The starting design was an antibody Fv set against a largely helical surface of a transcription factor IIS-like protein, with its heavy chain on hydrophobic residues and its light chain beside a run of basic ones. All structures and binding outcomes described here were predicted by computation, and none was measured.

Target sequence: MAAFWLGTIKNMIDVKVICDACDKEIITESIVIQEERFADGLINAFFVCSSCGKKHHLLYHDDKTKELQAKIQACDDIHQKAKKKALVRKLKARLDQINNRV

Starting design: VH: QVQLVESGGGVAQPGRSLRLSCAASGFSFNIYAMHWVRQAPGKGLEWVAGIGSFLFNKYYTDSVKGRFTISRDNSRSTLYLDINSLRAEDTAVYYCARTWFLFDDLEFDLWGLGTLVTVSS VL: DIQVTQSPSSLSAFVGDRVTITCRASQGISYYLNWYQQKPGRAPKLLISSASGLERGVPSRFTASGSGTHFTLTISSLQPEDFATYYCQQGKSPRHVAFGGGTKVDIK

Computed backbone of the complex, before any changes:
């Protein structure tokens, strides 16, 4: 499921992206986030250049980060601000841990 | 320790070029957006440029477009600012700072100590 | 582009005073407003994110509120270490980040 990265892509709308392998423009609205799962439970989020097929790594994540993201999205911004902030802090820490190792 | 360290500041003449660097350590640089924020002597904070974590989307304040280039090298955990056609009004302390890539607003939760650029004839 | 305007630009106060700083956005920015403290010769420090969320280690005498276009930062009992310049910053638009002009809080 690519919904986890949709917020990141939305912030990049109207941005010119150039593939560093083939030098062709990648239209950000056409980017499809794909996932591959490894045996140790790590998940690589990536997209593929439609022109040359190069895989562009975005980040590693896991099922715990997906669980945290779902809890964050379920928070009421008005009444659960402190809870949401604590969950975001946990998500940042775990993503930092995962991606600092690889 | 999580830190950002700027370098490359100094005195330069108008019309010249300068490269600022910001070295990151203690965190996963590649999952943060990075920014330059400057502060002229006795003045407030001015956001200058930002660069995305994954797609390297670049944003600039209007006064620097066409002269400044922001870039990053994730393999070296380093942010750059190439400043061309320096002007007196570019004199400032230049800070690098990070924002997180996902969900929340653009909050600068980590800053460097700054590097001073002085443009004088 | 979204501009933010702070008031006052400066104030003088005694230790123990209650002070309030206001930030106004030119367009609605929901809760995407952050507050920073900067002491002379130092980098800014994030105090408040998402309009009202205290960052870790920030004393409880700091409170903030607001949404849409009107935001406030309040220090309930000013301490010697709170004499600094405070900035608001809109965080809604990644294309045009904007800081307020700052509020210098001086000892009286």
């Amino acid at each position: 499921m690519a919904a986890f990265w949709l917020g990141t892509i939305k912030n990049m709308i109207d941005v010119k992206v150039i593939c560093d392998a083939c030098d062709k423009e990648i239209i950000t609205e056409s980017i499809v986030i794909q996932e591959e799962r490894f045996a140790d439970g790590l998940i690589n989020a990536f997209f593929v250049c439609s022109s040359c097929g190069k895989k562009h790594h975005l980040l590693y994540h896991d099922d715990k980060t997906k669980e945290l993201q779902a809890k964050i999205q379920a928070c009421d911004d008005i009444h659960q601000k402190a809870k949401k902030k604590a969950l975001v802090r946990k998500l940042k820490a775990r993503l930092d841990q995962i991606n600092n190792r690889v | 320790q999580v830190q950002l360290v700027e370098s490359g500041g100094g005195v330069a003449q108008p019309g010249r070029s300068l490269r600022l660097s910001c070295a990151a350590s203690g965190f996963s640089f590649n999952i943060y957006a990075m920014h330059w924020v400057r502060q002229a002597p006795g003045k407030g904070l001015e956001w200058v440029a930002g660069i995305g974590s994954f797609l390297f989307n670049k944003y600039y304040t209007d006064s620097v477009k066409g002269r400044f280039t922001i870039s990053r090298d994730n393999s070296r955990s380093t942010l750059y600012l190439d400043i061309n056609s320096l002007r007196a009004e570019d004199t400032a302390v230049y800070y690098c700072a990070r924002t997180w890539f996902l969900f929340d607003d653009l909050e600068f939760d980590l800053w460097g100590l700054g590097t001073l650029v002085t443009v004088s004839s | 582009d979204i501009q933010v305007t702070q008031s006052p630009s400066s104030l003088s106060a005694f230790v123990g005073d209650r002070v309030t700083i206001t930030c106004r956005a030119s367009q609605g920015i929901s809760y995407y407003l952050n507050w920073y403290q900067q002491k002379p010769g130092r980098a800014p420090k994030l105090l408040i994110s998402s309009a009202s969320g205290l960052e870790r280690g920030v004393p409880s005498r700091f409170t903030a509120s607001g949404s849409g276009t009107h935001f406030t930062l309040t220090i309930s009992s000013l301490q010697p270490e709170d004499f600094a310049t405070y900035y608001c910053q809109q965080g809604k638009s990644p294309r045009h980040v904007a800081f307020g002009g700052g509020t210098k809080v001086d000892i009286k």

Residues are numbered sequentially along each chain, not by an antibody scheme. In CDR-H1, heavy-chain Ser28 hydrogen-bonded to target Asp96 and Asn100, and Ile31 rested on target Leu59 and Leu95. In CDR-H2, Phe54 met target Thr8 and Leu58, while Leu55 sat among target Met12, Val17, Ile31 and Phe47. CDR-H3 laid Trp100 along target Val88, Leu91, Lys92 and Leu95. The light chain faced target Lys81, Lys85 and Arg89.

Each mutant was made from, and compared with, the best design so far, called the parent.

## Mutant 1

Carrying heavy-chain p.Phe27Tyr, p.Ser28Thr and p.Asn57Phe, the binder was probably no different in affinity from the parent, which was kept. Thr28 retained a hydroxyl and still bonded to target Asp96, though no longer to Asn100. Tyr27 stayed peripheral, and Phe57 covered target Met12 and Val15 as asparagine had.

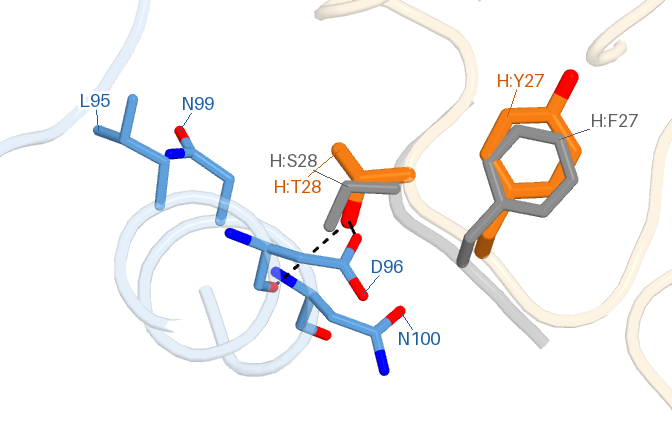
Heavy-chain p.Ser28Thr and p.Phe27Tyr, with old side chains in gray, new ones in orange, and target residues, including Asp96 and Asn100, in blue. Throughout, dashed lines are the polar contacts of just the one model drawn; the text counts only contacts that most of the models share.

## Mutant 2

Under heavy-chain p.Trp100Phe and p.Phe103Thr, predicted affinity hardly moved, and neither was retained. The smaller ring at CDR-H3 position 100 left target Val88 but still met Leu91, Lys92 and Leu95, suggesting that tryptophan's full bulk was unnecessary. Position 103 made no lasting contact in either form.

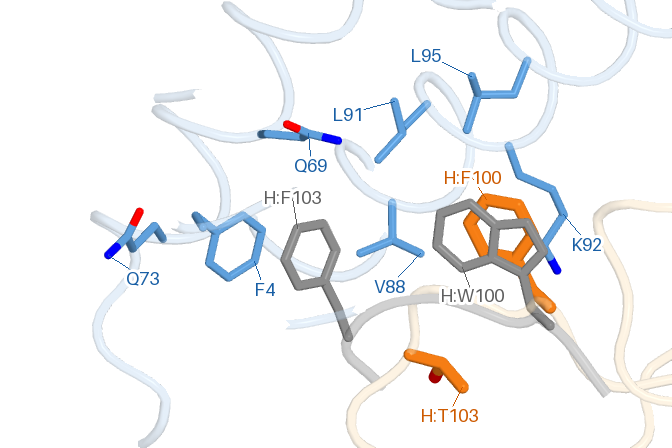
Heavy-chain p.Trp100Phe and p.Phe103Thr with target Val88, Leu91, Lys92 and Leu95.

## Mutant 3

Against the parent, heavy-chain p.Ile31Leu, p.Asn57Asp and p.Trp100Phe likely won on binding, and this mutant became the parent. Leu31 kept target Leu59 and Leu95 and added Asn99, perhaps because leucine branches farther from the backbone. Asp57 stayed on target Met12 and Val15, Phe100 retained only Lys92, and heavy-chain Phe103 gained target Ile72. No single substitution could be credited.

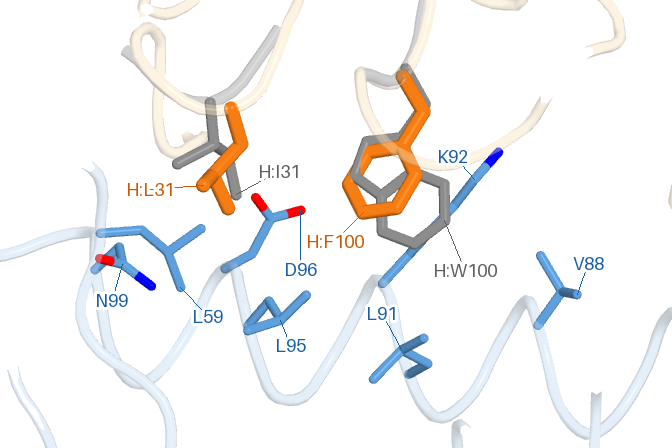
Heavy-chain p.Ile31Leu and p.Trp100Phe with target Leu59, Lys92, Leu95 and Asn99.

## Mutant 4

Heavy-chain p.Asn30Gln with light-chain p.Arg56Gln seemed inconsequential for predicted binding, so the parent stood. Gln30 in CDR-H1 lost a hydrogen bond to the backbone of target Leu58, while Gln56 in CDR-L2 removed a positive charge near target Arg89. These effects may have cancelled, or both may have been small.

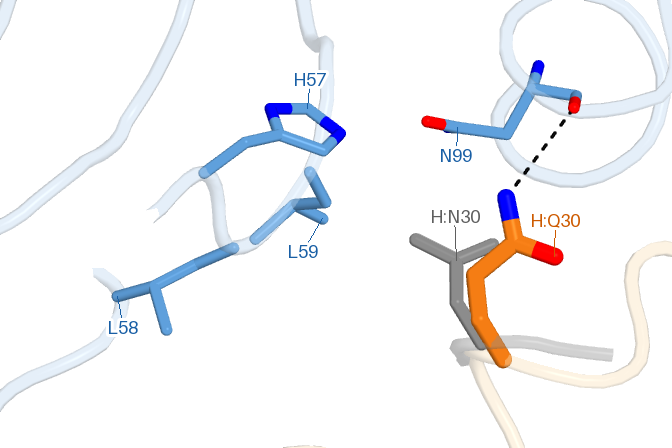
Heavy-chain p.Asn30Gln with target Leu58 and Asn99.

## Mutant 5

With heavy-chain p.Ser28Lys and light-chain p.Tyr31Phe, the design was expected to bind much like the parent, and was set aside. Lys28 preserved the bond from its own backbone to target Asp96 and lay along Asn99 and Asn100, although heavy-chain Tyr32 lost its bond to Asp96. Either ring at CDR-L1 position 31 only grazed target Ile78 and Lys81.

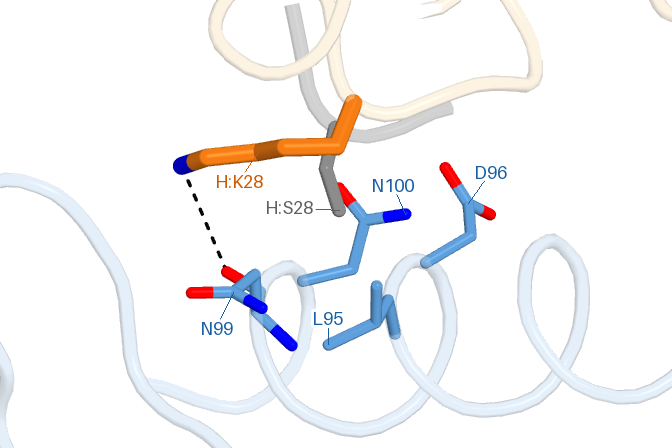
Heavy-chain p.Ser28Lys with target Asp96, Asn99 and Asn100.

## Mutant 6

Under heavy-chain p.Phe56Asn and light-chain p.Gly53Ile, modelled affinity moved upward, and both were carried forward. Glycine in CDR-L2 had scarcely reached target Lys85, whereas Ile53 lay against Lys81, Ala82 and Lys85. Lysine's long hydrocarbon stem offers a surface for such packing. Light-chain Glu55 switched its salt bridge from target Lys85 to Arg89, and heavy-chain Glu107 took up Lys85. Asn56 only brushed target Asp20, making isoleucine the more plausible contributor, though it was not tested alone.

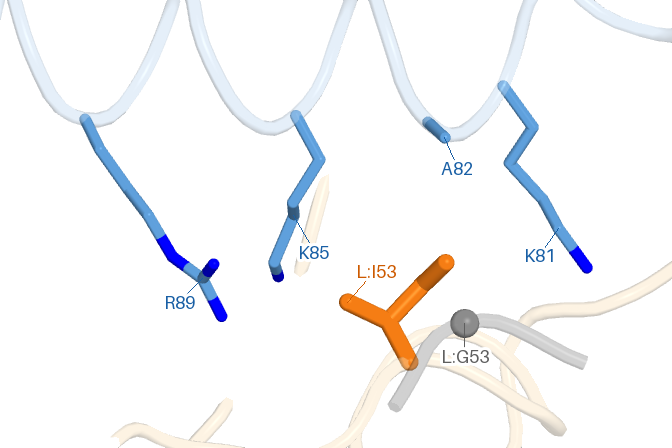
Light-chain p.Gly53Ile with target Lys81, Ala82, Lys85 and Arg89.

## Mutant 7

Heavy-chain p.Asp105Ser and light-chain p.Tyr31Glu lost to the parent on predicted binding and were dropped. Glu31 formed a salt bridge with target Lys81 but gave up the ring's packing against Asp77 and Lys81. Ser105 removed a CDR-H3 charge near target Lys85. The new ion pair apparently did not repay these losses.

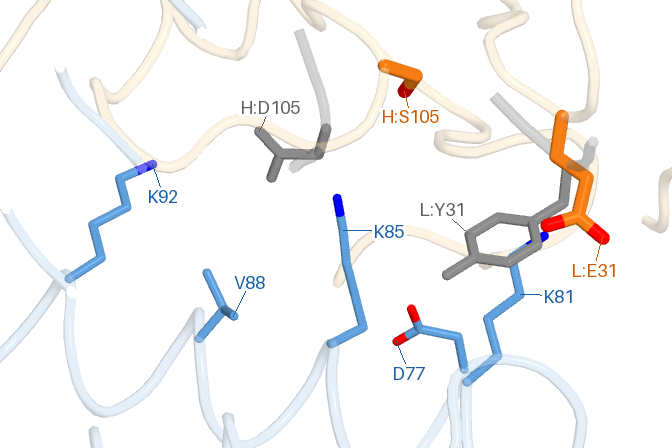
Light-chain p.Tyr31Glu and heavy-chain p.Asp105Ser with target Asp77, Lys81 and Lys85.

## Mutant 8

Placed in the parent, heavy-chain p.Phe101Tyr and light-chain p.Ser50Gly appeared neutral for computed binding and were not kept. Tyr101 in CDR-H3 lost target Trp5, possibly offset by neighboring Phe100 gaining target Leu95. Gly50 still bonded to target Lys81 through its backbone, which requires no side chain.

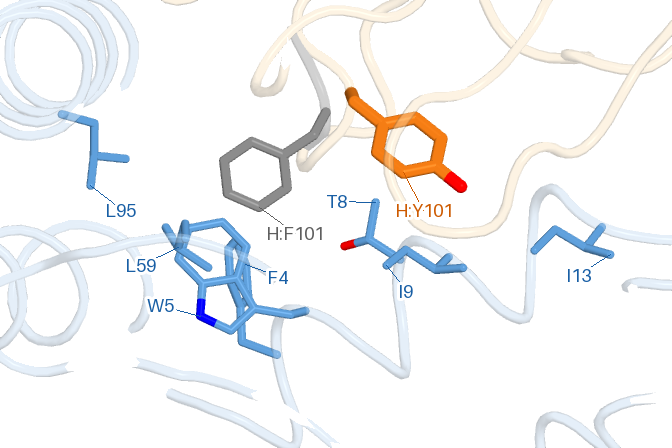
Heavy-chain p.Phe101Tyr with target Trp5, Thr8 and Leu95.

## Mutant 9

Carrying heavy-chain p.Ser28Tyr and p.Phe100Glu plus light-chain p.Glu55Ile and p.Arg95His, the binder was predicted to be far weaker than the parent, which stayed. Tyr28 lost serine's hydrogen bonds to target Asp96 and Asn100. Ile55 and His95 gave up salt bridges to target Arg89 and Asp14, respectively. Glu100 gained one with target Lys92, but the scattered losses probably outweighed it.

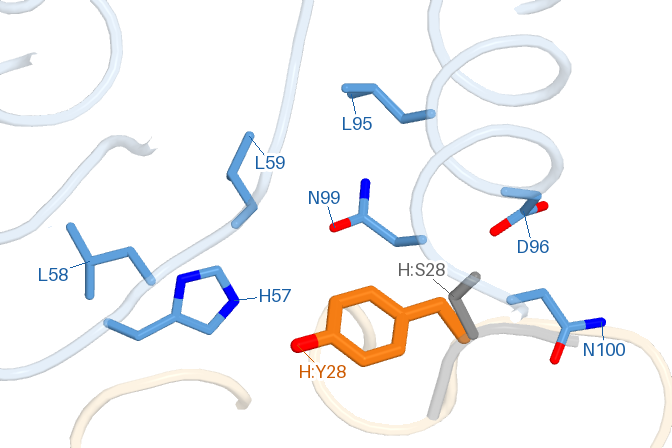
Heavy-chain p.Ser28Tyr with target Asp96, Asn99 and Asn100.

## Mutant 10

Under heavy-chain p.Leu31Ser, p.Phe100Glu and p.Phe103Lys, predicted affinity fell sharply, and the parent remained. The mutant could not be placed reliably on the target, so its contacts were unknown. Leu31 had covered target Leu59, Leu95 and Asn99, and Phe100 had leaned on Lys92. Exchanging hydrophobic side chains for polar ones may have removed too much packing surface.

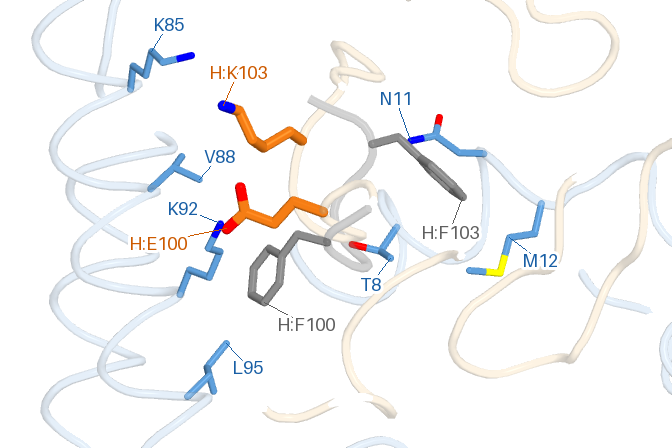
Heavy-chain p.Phe103Lys and p.Phe100Glu with target Thr8, Met12 and Lys92.

## Mutant 11

Against the parent, heavy-chain p.Asp57Ser and p.Asp104Asn with light-chain p.Ser50Asn likely lost on binding, and were discarded. Ser57 settled more closely on target Met12 and Val15, Asn104 gained a hydrogen bond to target Asn11, and Asn50 kept the backbone bond to target Lys81. Some light-chain packing on target Lys81 and Asp14 disappeared, but the contacts did not clearly explain the decline.

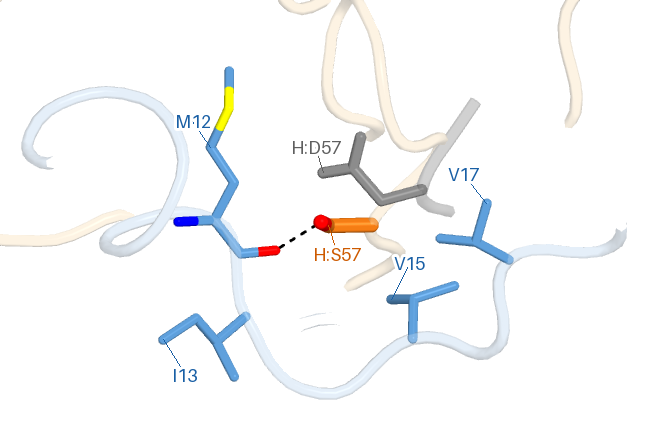
Heavy-chain p.Asp57Ser with target Met12, Val15 and Val17.

## Mutant 12

Heavy-chain p.Ser28Asn, p.Phe54Leu and p.Tyr59Glu seemed unfavorable to modelled binding, leaving the parent in place. Asn28 lost the hydrogen bonds to target Asp96 and Asn100. In CDR-H2, Leu54 still met target Leu58, but Glu59 hardly reached Val15, a nonpolar target residue better suited to tyrosine's ring. Either loss could have mattered.

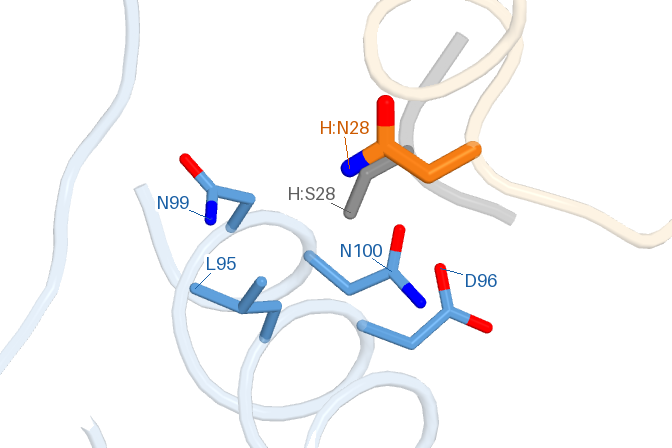
Heavy-chain p.Ser28Asn with target Asp96, Asn99 and Asn100.

## Mutant 13

Bearing heavy-chain p.Phe54Tyr and p.Tyr59Met, the design was expected to bind more weakly than the parent and went no further. Tyr54 stayed on target Leu58 and added a hydrogen bond to its backbone, while Met59 left target Val15. As in mutant 12, losing the ring at 59 was a plausible cost, but position 54 changed both times too.

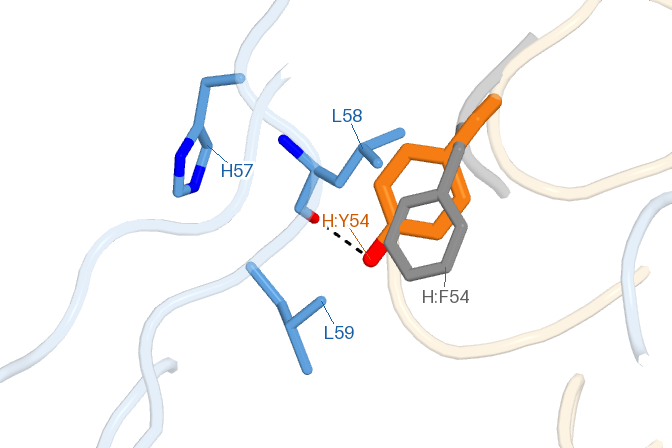
Heavy-chain p.Phe54Tyr with target His57, Leu58 and Leu59.

## Mutant 14

Under heavy-chain p.Ser28Ala and p.Leu102Tyr, computed affinity rose, giving a new parent. Leu102 in CDR-H3 had touched only target Phe4, but tyrosine also reached Gln69, Ile72 and Leu91, suggesting that it filled unused space. Ala28 kept its backbone bond to target Asp96 and nestled against Asn99 and Asn100, so serine's hydroxyl appeared dispensable in this pairing.

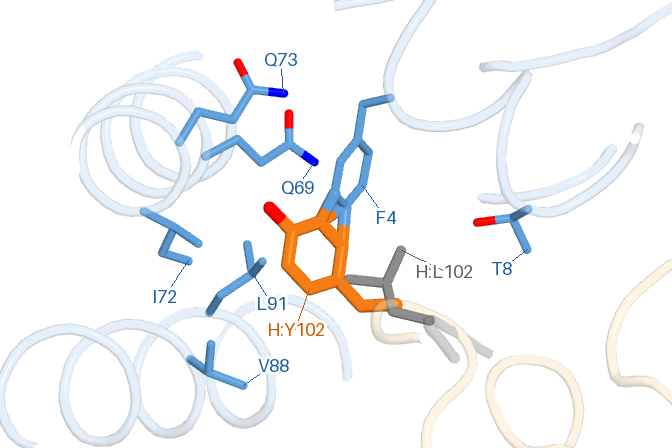
Heavy-chain p.Leu102Tyr with target Phe4, Gln69, Ile72 and Leu91.

## Mutant 15

Compared with the parent, heavy-chain p.Leu31Thr and p.Phe54Met lost on predicted binding and were not adopted. The shorter, more polar Thr31 let go of target Leu59, Leu95 and Asn99, and neighboring Tyr32 lost target Asp96. Met54 kept target Leu58 but traded Leu59 for Trp5. The loosening of CDR-H1 offered the likeliest explanation.

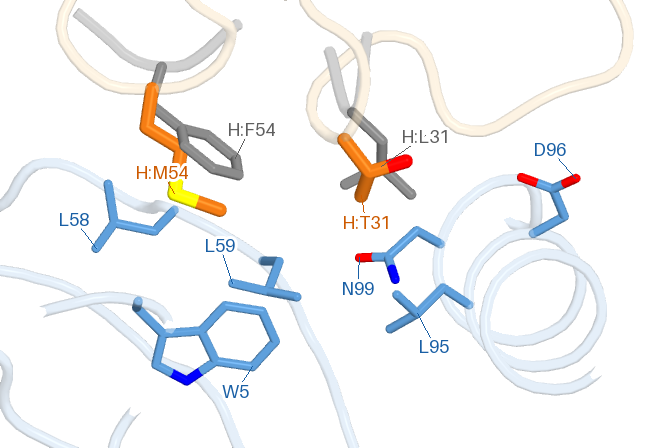
Heavy-chain p.Phe54Met and p.Leu31Thr with target Trp5, Leu58, Leu59 and Leu95.

## Mutant 16

In the parent, heavy-chain p.Tyr32Leu and p.Leu55Asn appeared strongly unfavorable to predicted binding, and both were rejected. Leu32 lost tyrosine's packing against target Lys92 and Asp96, along with its hydrogen bond to Asp96. Asn55 left target Met12, Val17 and Phe47 for Val15, consistent with an amide being poorly suited to a hydrophobic cluster. The binder shifted on the target, and heavy-chain Ala28 lost its backbone bond as well.

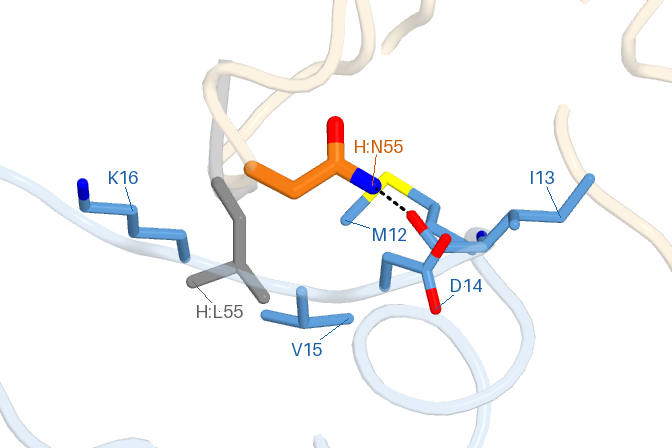
Heavy-chain p.Leu55Asn with target Met12 and Val15, the old binder overlaid on the new pose.

## Mutant 17

Carrying heavy-chain p.Asn30Gln and p.Phe103Thr with light-chain p.Tyr31Phe and p.Ser52Asp, the binder was predicted to be stronger than the parent and replaced it. Asp52 in CDR-L2 turned a hydrogen bond with target Lys81 into a salt bridge, while Phe31 kept a ring against that lysine but lost target Asp77. Gln30 gave up its bond to target Leu58. Thr103 withdrew from target Ile72, Lys84 and Val88, and heavy-chain Tyr102 picked up the latter two.

The other three substitutions had each appeared in neutral mutants, which pointed toward Asp52, although different parents and partners left that an inference.

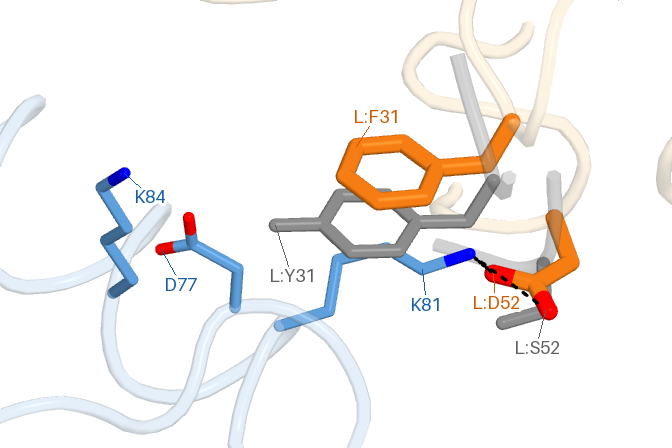
Light-chain p.Tyr31Phe and p.Ser52Asp with target Asp77, Lys81 and Lys84.

## What the predictions favored

Mutant 17 was the best design overall, with a confidently modelled interface and far better predicted binding than the start. It combined the substitutions of mutants 3, 6, 14 and 17.

Final design: VH: QVQLVESGGGVAQPGRSLRLSCAASGFAFQLYAMHWVRQAPGKGLEWVAGIGSFLNDKYYTDSVKGRFTISRDNSRSTLYLDINSLRAEDTAVYYCARTFFYTDDLEFDLWGLGTLVTVSS VL: DIQVTQSPSSLSAFVGDRVTITCRASQGISFYLNWYQQKPGRAPKLLISSADILERGVPSRFTASGSGTHFTLTISSLQPEDFATYYCQQGKSPRHVAFGGGTKVDIK

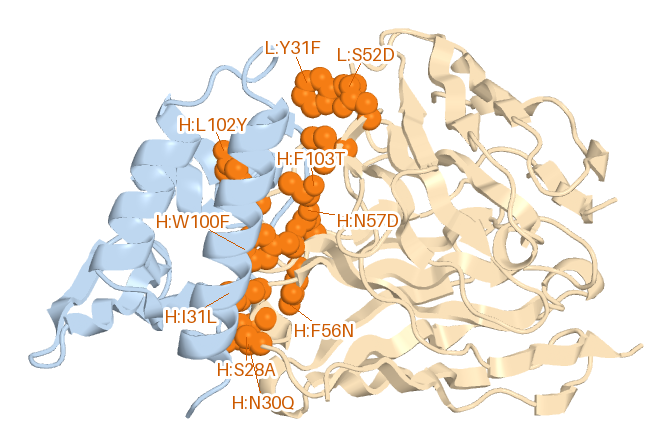
The final complex, with the target in pale blue, the binder in pale orange, and side chains that differ from the start as orange spheres.

The predictions favored a hydrophobic heavy-chain center: Leu31 on target Leu59 and Leu95, Phe54 on Trp5, Leu58 and Leu59, and Leu55 among Leu6, Val17, Ile31 and Phe47. Heavy-chain rings extended it, with Tyr32 on target Lys92 and Asp96, Tyr59 on Val15, Phe100 along Val88, Leu91 and Lys92, Phe101 on Trp5, and Tyr102 between Phe4 and Ile72. Heavy-chain position 28 accepted serine, threonine, lysine or alanine, all compatible with a backbone bond to target Asp96.

Along the target's basic helix, they favored acids together with packing. Light-chain Phe31 and Ile53 lay against target Lys81 while Asp52 paired with its charge. Heavy-chain Asp104 paired with target Lys84, Asp105 and Glu107 with Lys85, and Asp109 with Lys92.

The changes to avoid, all judged in combinations, were polar residues at heavy-chain 31 and 55, glutamate at heavy-chain 100, loss of the heavy-chain rings at 32, 54 and 59, and neutralizing the acids at heavy-chain 104 and 105. A new salt bridge accompanied better predicted binding when the nearby ring was kept, and worse when a ring was sacrificed to make it.